A minibinder against a bacterial thiamine-pathway enzyme

An aspartate lay among aromatic side chains in a pocket of the target, with a glutamate for company. The protein was a bacterial multifunctional thiamine-phosphate pyrophosphorylase/synthase/phosphomethylpyrimidine kinase, possibly just one domain of it, and its partner was an 86-residue minibinder. All structures were predicted, and every binding verdict was computed from them rather than measured.

Target sequence: MTLKLIEQSPLVLGAGDLWREGTTADFLSAIGDGNLPSEAFHRWLVQDYAFAKGLAAFQAVAVARTPRPAQKVLIAGLGALDVELDWFEQKARQYELDLSAAIHPTCSRYVDYLVAAAYTQPVEVLKPILFGVEAAYLSAWSSLEATGPYAEFIQRWTNPLFVKYVTKLLGICDREPDEIQQRQFNEVLQHERDFWRMTWEG

Starting binder: HAAFLAAAKSSDDDDGNSKEGLIQRLIDLIDVLIDLLEHFIEFLEEVAEDGGKHPERDARQIDAYIESIIETIEKIIETIEKIAEQ

Modelled complex:
């Protein structure tokens, strides 16, 4: 369950309907009722691995650019991404999937957006971007009951330590986001929406 | 889509419903609660420093902190009850 503090945050409220668009999807509904086609599940796993590598690159640059104490939060998250990449590699071996397969254009656009932002935007804009990436994912998975064949995955992205991390990301964002910060948070939500659509439709 | 501290600690050795897994979940929820309380104190200090210039925003945020704290306590209680059922 997503905390009220996150749902009532200025960035989320300022996103309007884009918040719903970025946090709901046919893919998620199919996870929840246990009817996800294996092709869609495998596509998600391969593409989310590619995304996670791109997110790690973004976050490494953000760490380098961000002063303490906010840097501590970004370092912790980068460490978690490193562990998450190992987990994806283990899952890919389990399902005999090729993680070097072609990256879907939707995934490439999202990764390219993040990497470009990491090098070109002020640090204060990178924080809302990262908060958007993680908060949307927490909310998306939190809409599901942790039951059925995908319970492990639902639990992974609804666990308390992930909630704590997203709350810390909110805490390093400006309390009053400016127009640029809100626009970039909204861009992330559009990318999240498109990514979920890609996992479902191919 | 991928950044999760807990996944590294909890995924290797339980299905989430074992007594050991529930105890770890309880520890993690207590950490969330402590973090929420620390953030709430920092927020209240900032409100005090700006002299309450944004009363409607501040009231909304205070409500969101309190509701989040209550929700976390409820999950702690649920987890304790599940442990006691073991």

The binder began with a long loop that placed H1 beside that aspartate, target D48. Its first helix ran along the target from P160 to R175, and its second lay against the target's N-terminus. This design was the initial running best, and each variant was built on the running best of the moment.

The first variant combined A8H and V32D. Binder A8 had grazed target V83, while V32, in the first helix, had rested against target P160 and K164. Versus the running best, the pair was predicted to bind far worse. No reliable bound arrangement emerged. A carboxylate may have suited proline poorly, though A8H could also have been responsible.

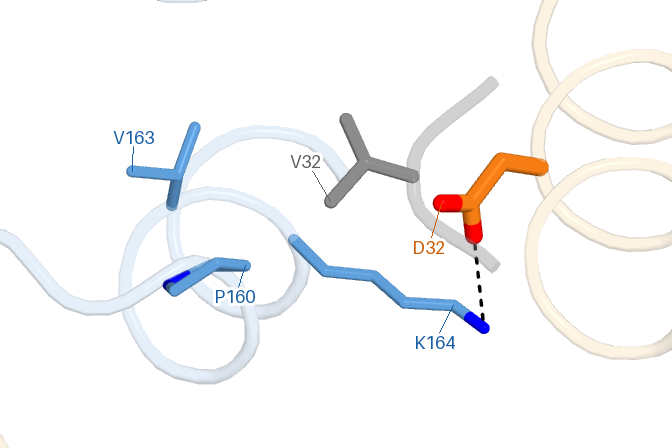
V32D beside target P160, V163 and K164, with the old side chain gray, the new one orange and target residues blue. Here and below, any dashes link polar atoms that lie close in one sampled model; the text counts only contacts that most of the models share.

Next came A8M and S68Y. Besides A8, this replaced a second-helix serine that touched target L3 and hydrogen-bonded to the backbone of target K4 and L5. Looking at this pair, the computed verdict was strongly unfavorable. The complex could not be modelled confidently. Tyrosine was plausibly too large for so close an approach to backbone.

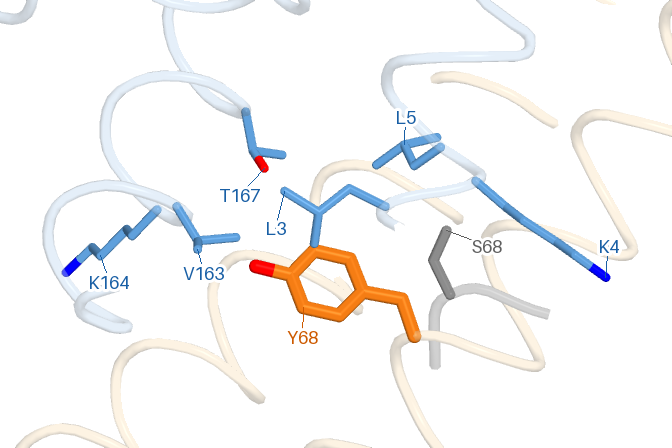
S68Y with target L3, K4, L5, V163, K164 and T167.

A3V and E71Y changed a loop alanine that brushed target A80, E134 and F162, and a second-helix glutamate lying against target M1. Judged against the running best, they conferred diminished predicted binding. Valine reached target E84, R156 and W157, and tyrosine added target L3, while binder R25 left target P160. The new contacts did not explain the decline.

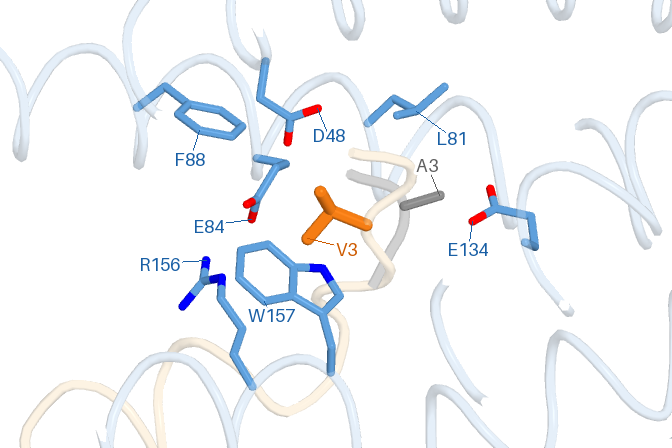
A3V among target L81, E84, E134, R156 and W157.

The following variant carried H1Y, A7E and L36W. Binder H1 had hydrogen-bonded to target D48 and E192 amid F51, Y137 and F195. Binder A7 had no lasting partner, and L36, in the first helix, touched target L3. The trio appeared severely detrimental to predicted binding. With no dependable pose to inspect, crowding by either new ring remained a guess.

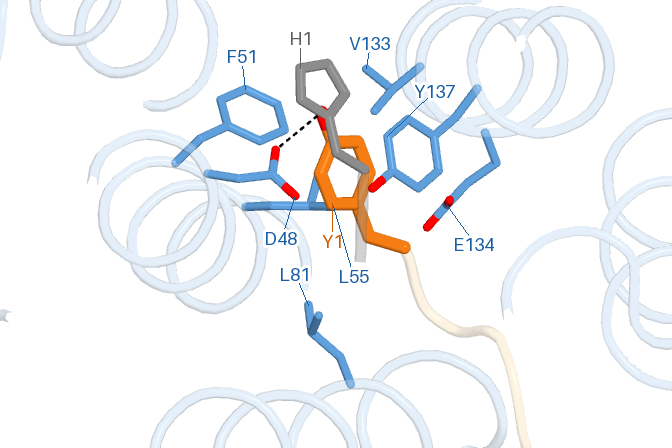
H1Y near target D48, F51, E134 and Y137.

H1W, R60Y and S68M altered the pocket histidine, the backbone-binding serine and a second-helix arginine that skimmed target Q8 and L13. Versus the running best, this variant was expected to bind far worse. Again the placement was uncertain. Tryptophan may have suited the acidic pocket poorly, and methionine lacked serine's hydroxyl.

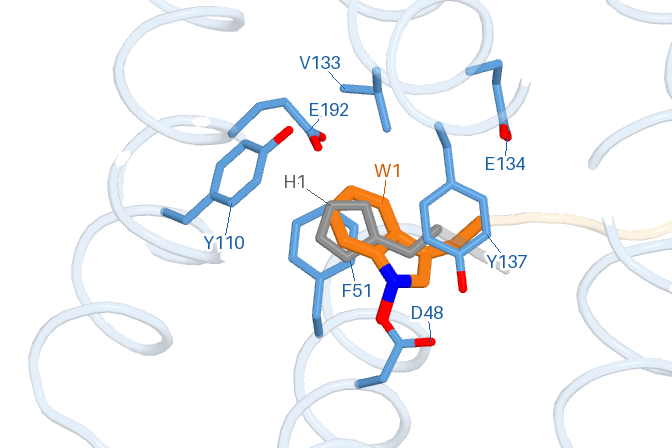
H1W near target D48, F51, Y137 and E192.

H54N and R57L changed two binder residues that engaged target E176, H54 by a hydrogen bond from the loop between the helices and R57 by a salt bridge from the second helix. Looking at this pair, the predicted verdict was favorable. Asparagine only grazed E176, leucine settled against target P10, and binder D58 formed a salt bridge with target R175, despite nearing acidic E176. A nonpolar contact and a new ion pair may have outweighed the lost, probably exposed, polar bonds. Both substitutions were carried forward.

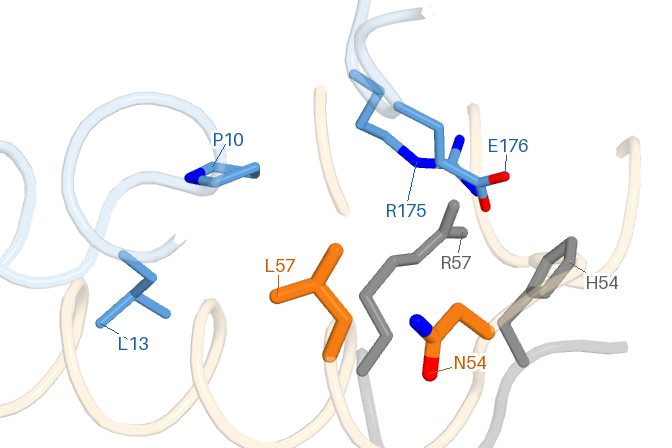
R57L and H54N with target P10, L13, R175 and E176.

H1R, F43H and S68D came next, replacing the pocket histidine, a first-helix phenylalanine against target R175, and the serine beside the target's N-terminal backbone. Judged against the running best, they conferred weaker modelled binding. Arginine formed salt bridges with target D48 and E192, and aspartate kept the backbone hydrogen bonds. However, H43 scarcely reached R175, binder E46 lost its bridge to that residue, and binder L36 left target L3. Losses along the helices may have masked a gain in the pocket.

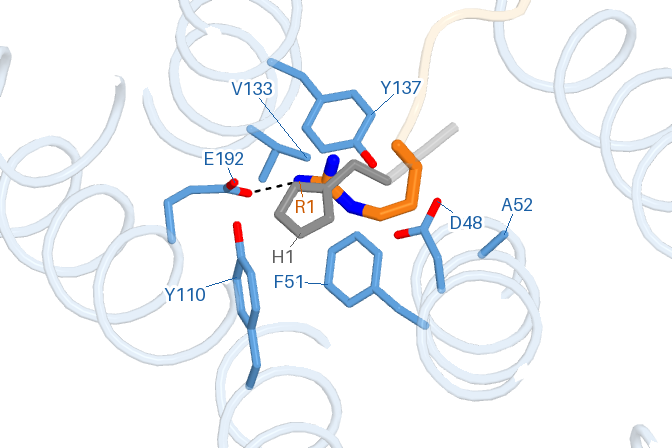
H1R with target D48, F51, Y137 and E192.

D13E, V32R and E71R involved a loop aspartate close to the like charge of target E152, the valine on target P160, and a glutamate now only skimming target T2 to K4. The combination appeared highly detrimental to predicted binding. It gave no trustworthy pose. Both charged replacements of V32 had now accompanied large declines, hinting at a nonpolar preference, though neither was tested alone.

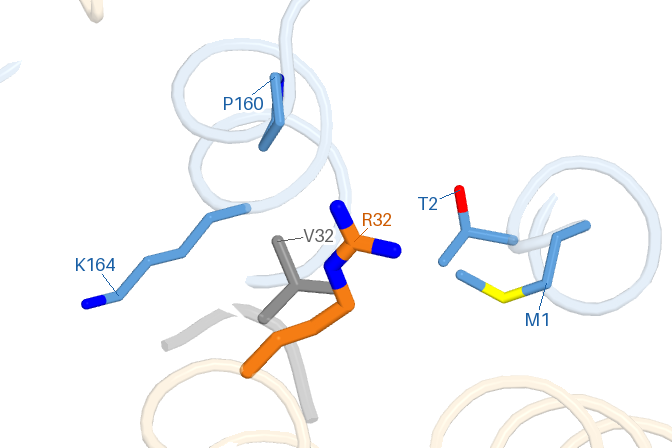
V32R beside target M1, T2, P160 and K164.

E46D and E67Q modified the first-helix glutamate that bridged to target R175 and a second-helix glutamate lying along target K4. Versus the running best, the pair was predicted to bind about equally well. The shorter aspartate hardly reached R175, while glutamine kept the K4 contact. Neither glutamate seemed essential, perhaps because binder D58 also paired with R175. The running best was retained.

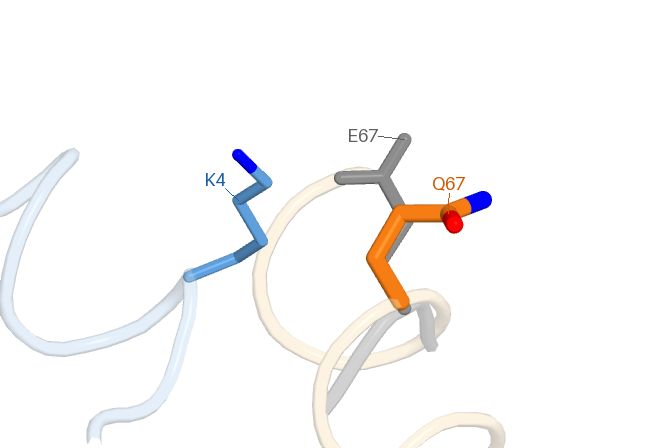
E67Q beside target K4.

D31W, E67D and S68V replaced a first-helix aspartate paired with target K164, the glutamate along target K4, and the backbone-binding serine. Looking at these together, the computed verdict was strongly unfavorable. Tryptophan made little contact with K164, although binder D35 took over that salt bridge and D67 gained one with K4. Valine could not hydrogen-bond to the target backbone, and binder L36 again left target L3. Disturbance around position 68 was a plausible cause.

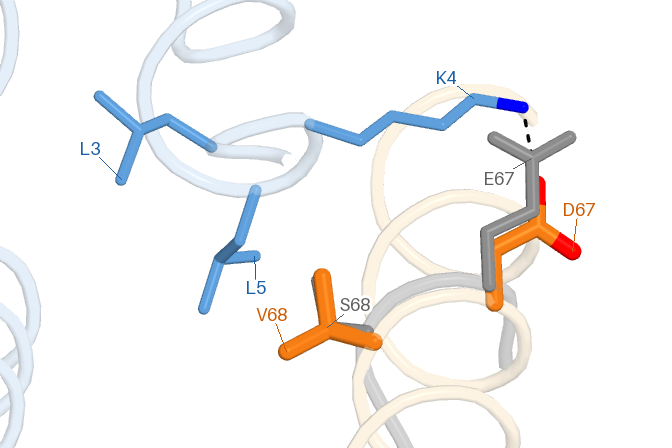
S68V and E67D with target L3, K4 and L5.

L5Y and L36D changed a binder loop leucine that brushed target A80, R156 and N159, and the leucine against target L3. Judged against the running best, they conferred greatly diminished predicted binding. No convincing complex resulted. Placing a charge against target L3 was probably costly, though the tyrosine could have contributed.

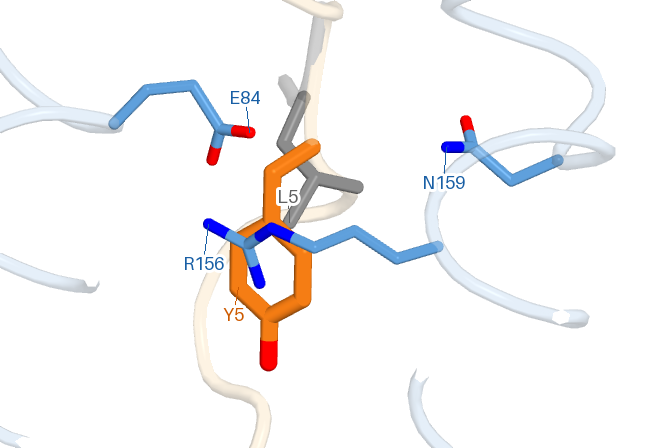
L5Y near target E84, R156 and N159.

H1R, D35V and E46D revisited the pocket histidine and the glutamate bridging to target R175, and replaced a first-helix aspartate that lay along target K164 and paired with K168. The set appeared beneficial to predicted binding. Arginine bridged to target D48 and E192, nestled against F51, Y137 and W157, and hydrogen-bonded through its backbone to E84. Valine touched target K164, T167 and K168, binder V32 gained target V163 and K164, and D46 only grazed R175. Since E46D had been in a neutral variant, the likelier sources were a cation in the acidic pocket and nonpolar contact with the lysines' hydrocarbon stems. All three were carried forward.

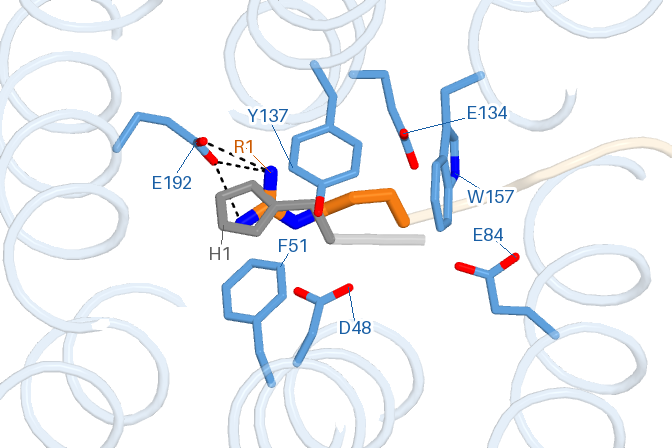
H1R among target D48, F51, E84, Y137, W157 and E192.

F43H and S68D then returned, again replacing the ring on target R175 and the serine at the target backbone. Versus the running best, the pair was predicted to bind far worse. Aspartate kept the hydrogen bonds and binder D46 bridged to R175, but H43 made little contact, and binder L36 and L57 lost target L3 and P10. The helices may have shifted, and this pair could account for the earlier decline alongside H1R.

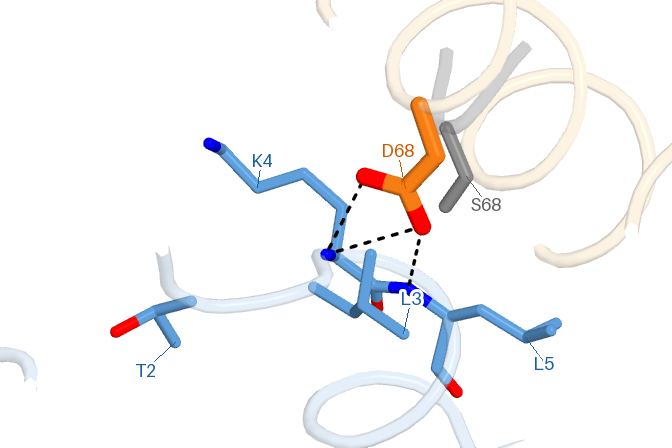
S68D beside target T2, L3, K4 and L5.

Q61M and K75E altered second-helix residues touching target P10 and M1, respectively. Looking at this pair, the predicted verdict was neutral. Methionine added target S9, and glutamate still touched M1, suggesting tolerant positions. Neither was kept.

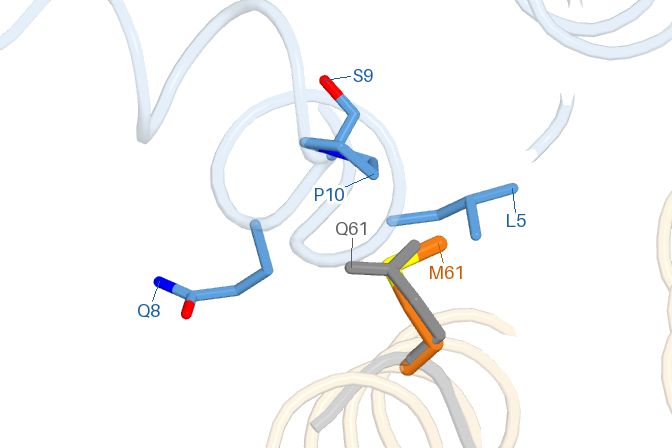
Q61M with target L5, Q8, S9 and P10.

K9L, F43H and Q61M changed a loop lysine with no persistent partner, the ring on target R175 and the glutamine on target P10. Judged against the running best, they conferred essentially no change in modelled binding, and were not kept. Leucine found no partner, histidine grazed R175, and methionine again added S9. This tolerance of F43H pointed to S68D as the likelier liability in their shared variants.

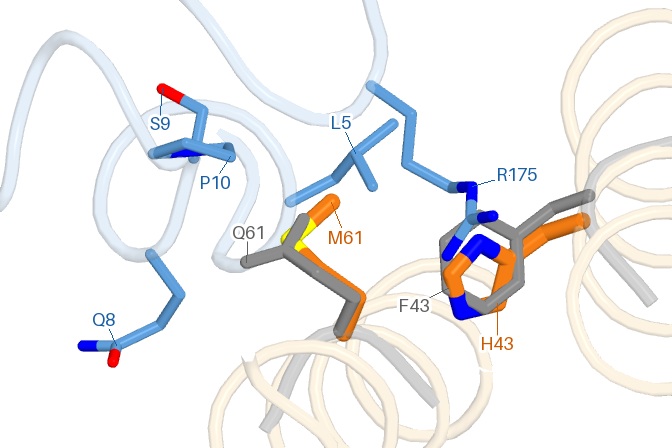
Q61M and F43H with target Q8, S9, P10 and R175.

A7E and E71D replaced a loop alanine without regular contacts and a glutamate skimming target T2 and K4. They appeared inconsequential for predicted binding. Neither new side chain engaged the target steadily, which probably explained the indifference, and the running best stood.

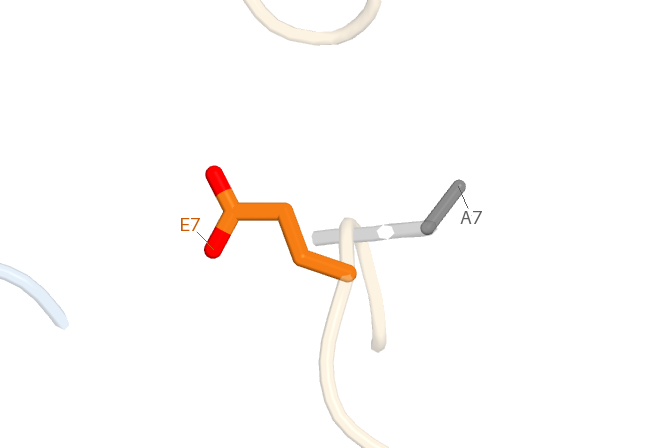
A7E, with no target residue close enough to be drawn.

L5E and V47I changed the binder leucine now brushing target R156 and L161, and a first-helix valine grazing target R175. Versus the running best, they were expected to bind about equally well. Glutamate formed a salt bridge with R156, perhaps too exposed to pay for its lost water, and isoleucine remained peripheral. Neither was adopted.

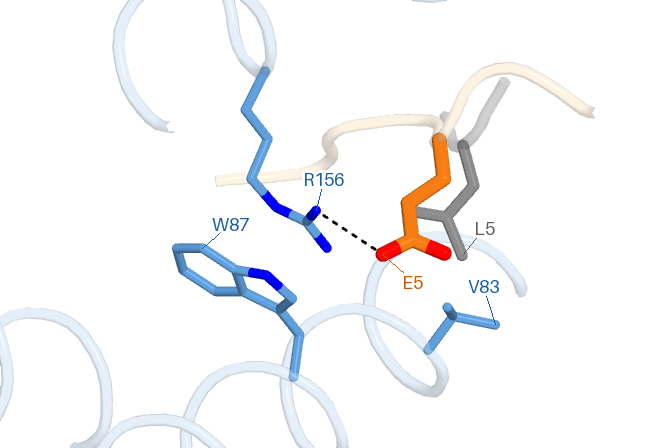
L5E near target V83, W87 and R156.

The overall best therefore carried H1R, D35V, E46D, H54N and R57L. It had a confidently modelled interface and was predicted to bind far better than the start.

Final binder: RAAFLAAAKSSDDDDGNSKEGLIQRLIDLIDVLIVLLEHFIEFLEDVAEDGGKNPELDARQIDAYIESIIETIEKIIETIEKIAEQ

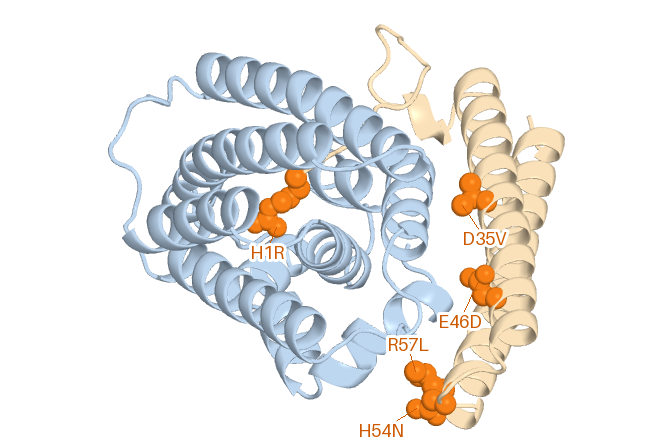
The final complex, with the target pale blue, the binder pale orange and side chains that differ from the start as orange spheres.

The predictions favored arginine at binder position 1, pairing with target D48 and E192 among aromatic walls. Along the first helix they favored modest nonpolar side chains, with valines at 32 and 35 against the target's P160 to K168 stretch and leucine at 36 against target L3. On the second helix they favored leucine at 57 against target P10 and a small serine at 68, hydrogen-bonded to the backbone of target K4 and L5. Binder positions 7, 9, 43, 46, 47, 61 and 75 seemed tolerant. Because substitutions always came in groups, each preference remained an inference, but the predictions argued against large aromatics at 1, charges at 32, tryptophan or aspartate at 36, and every tested replacement of serine 68.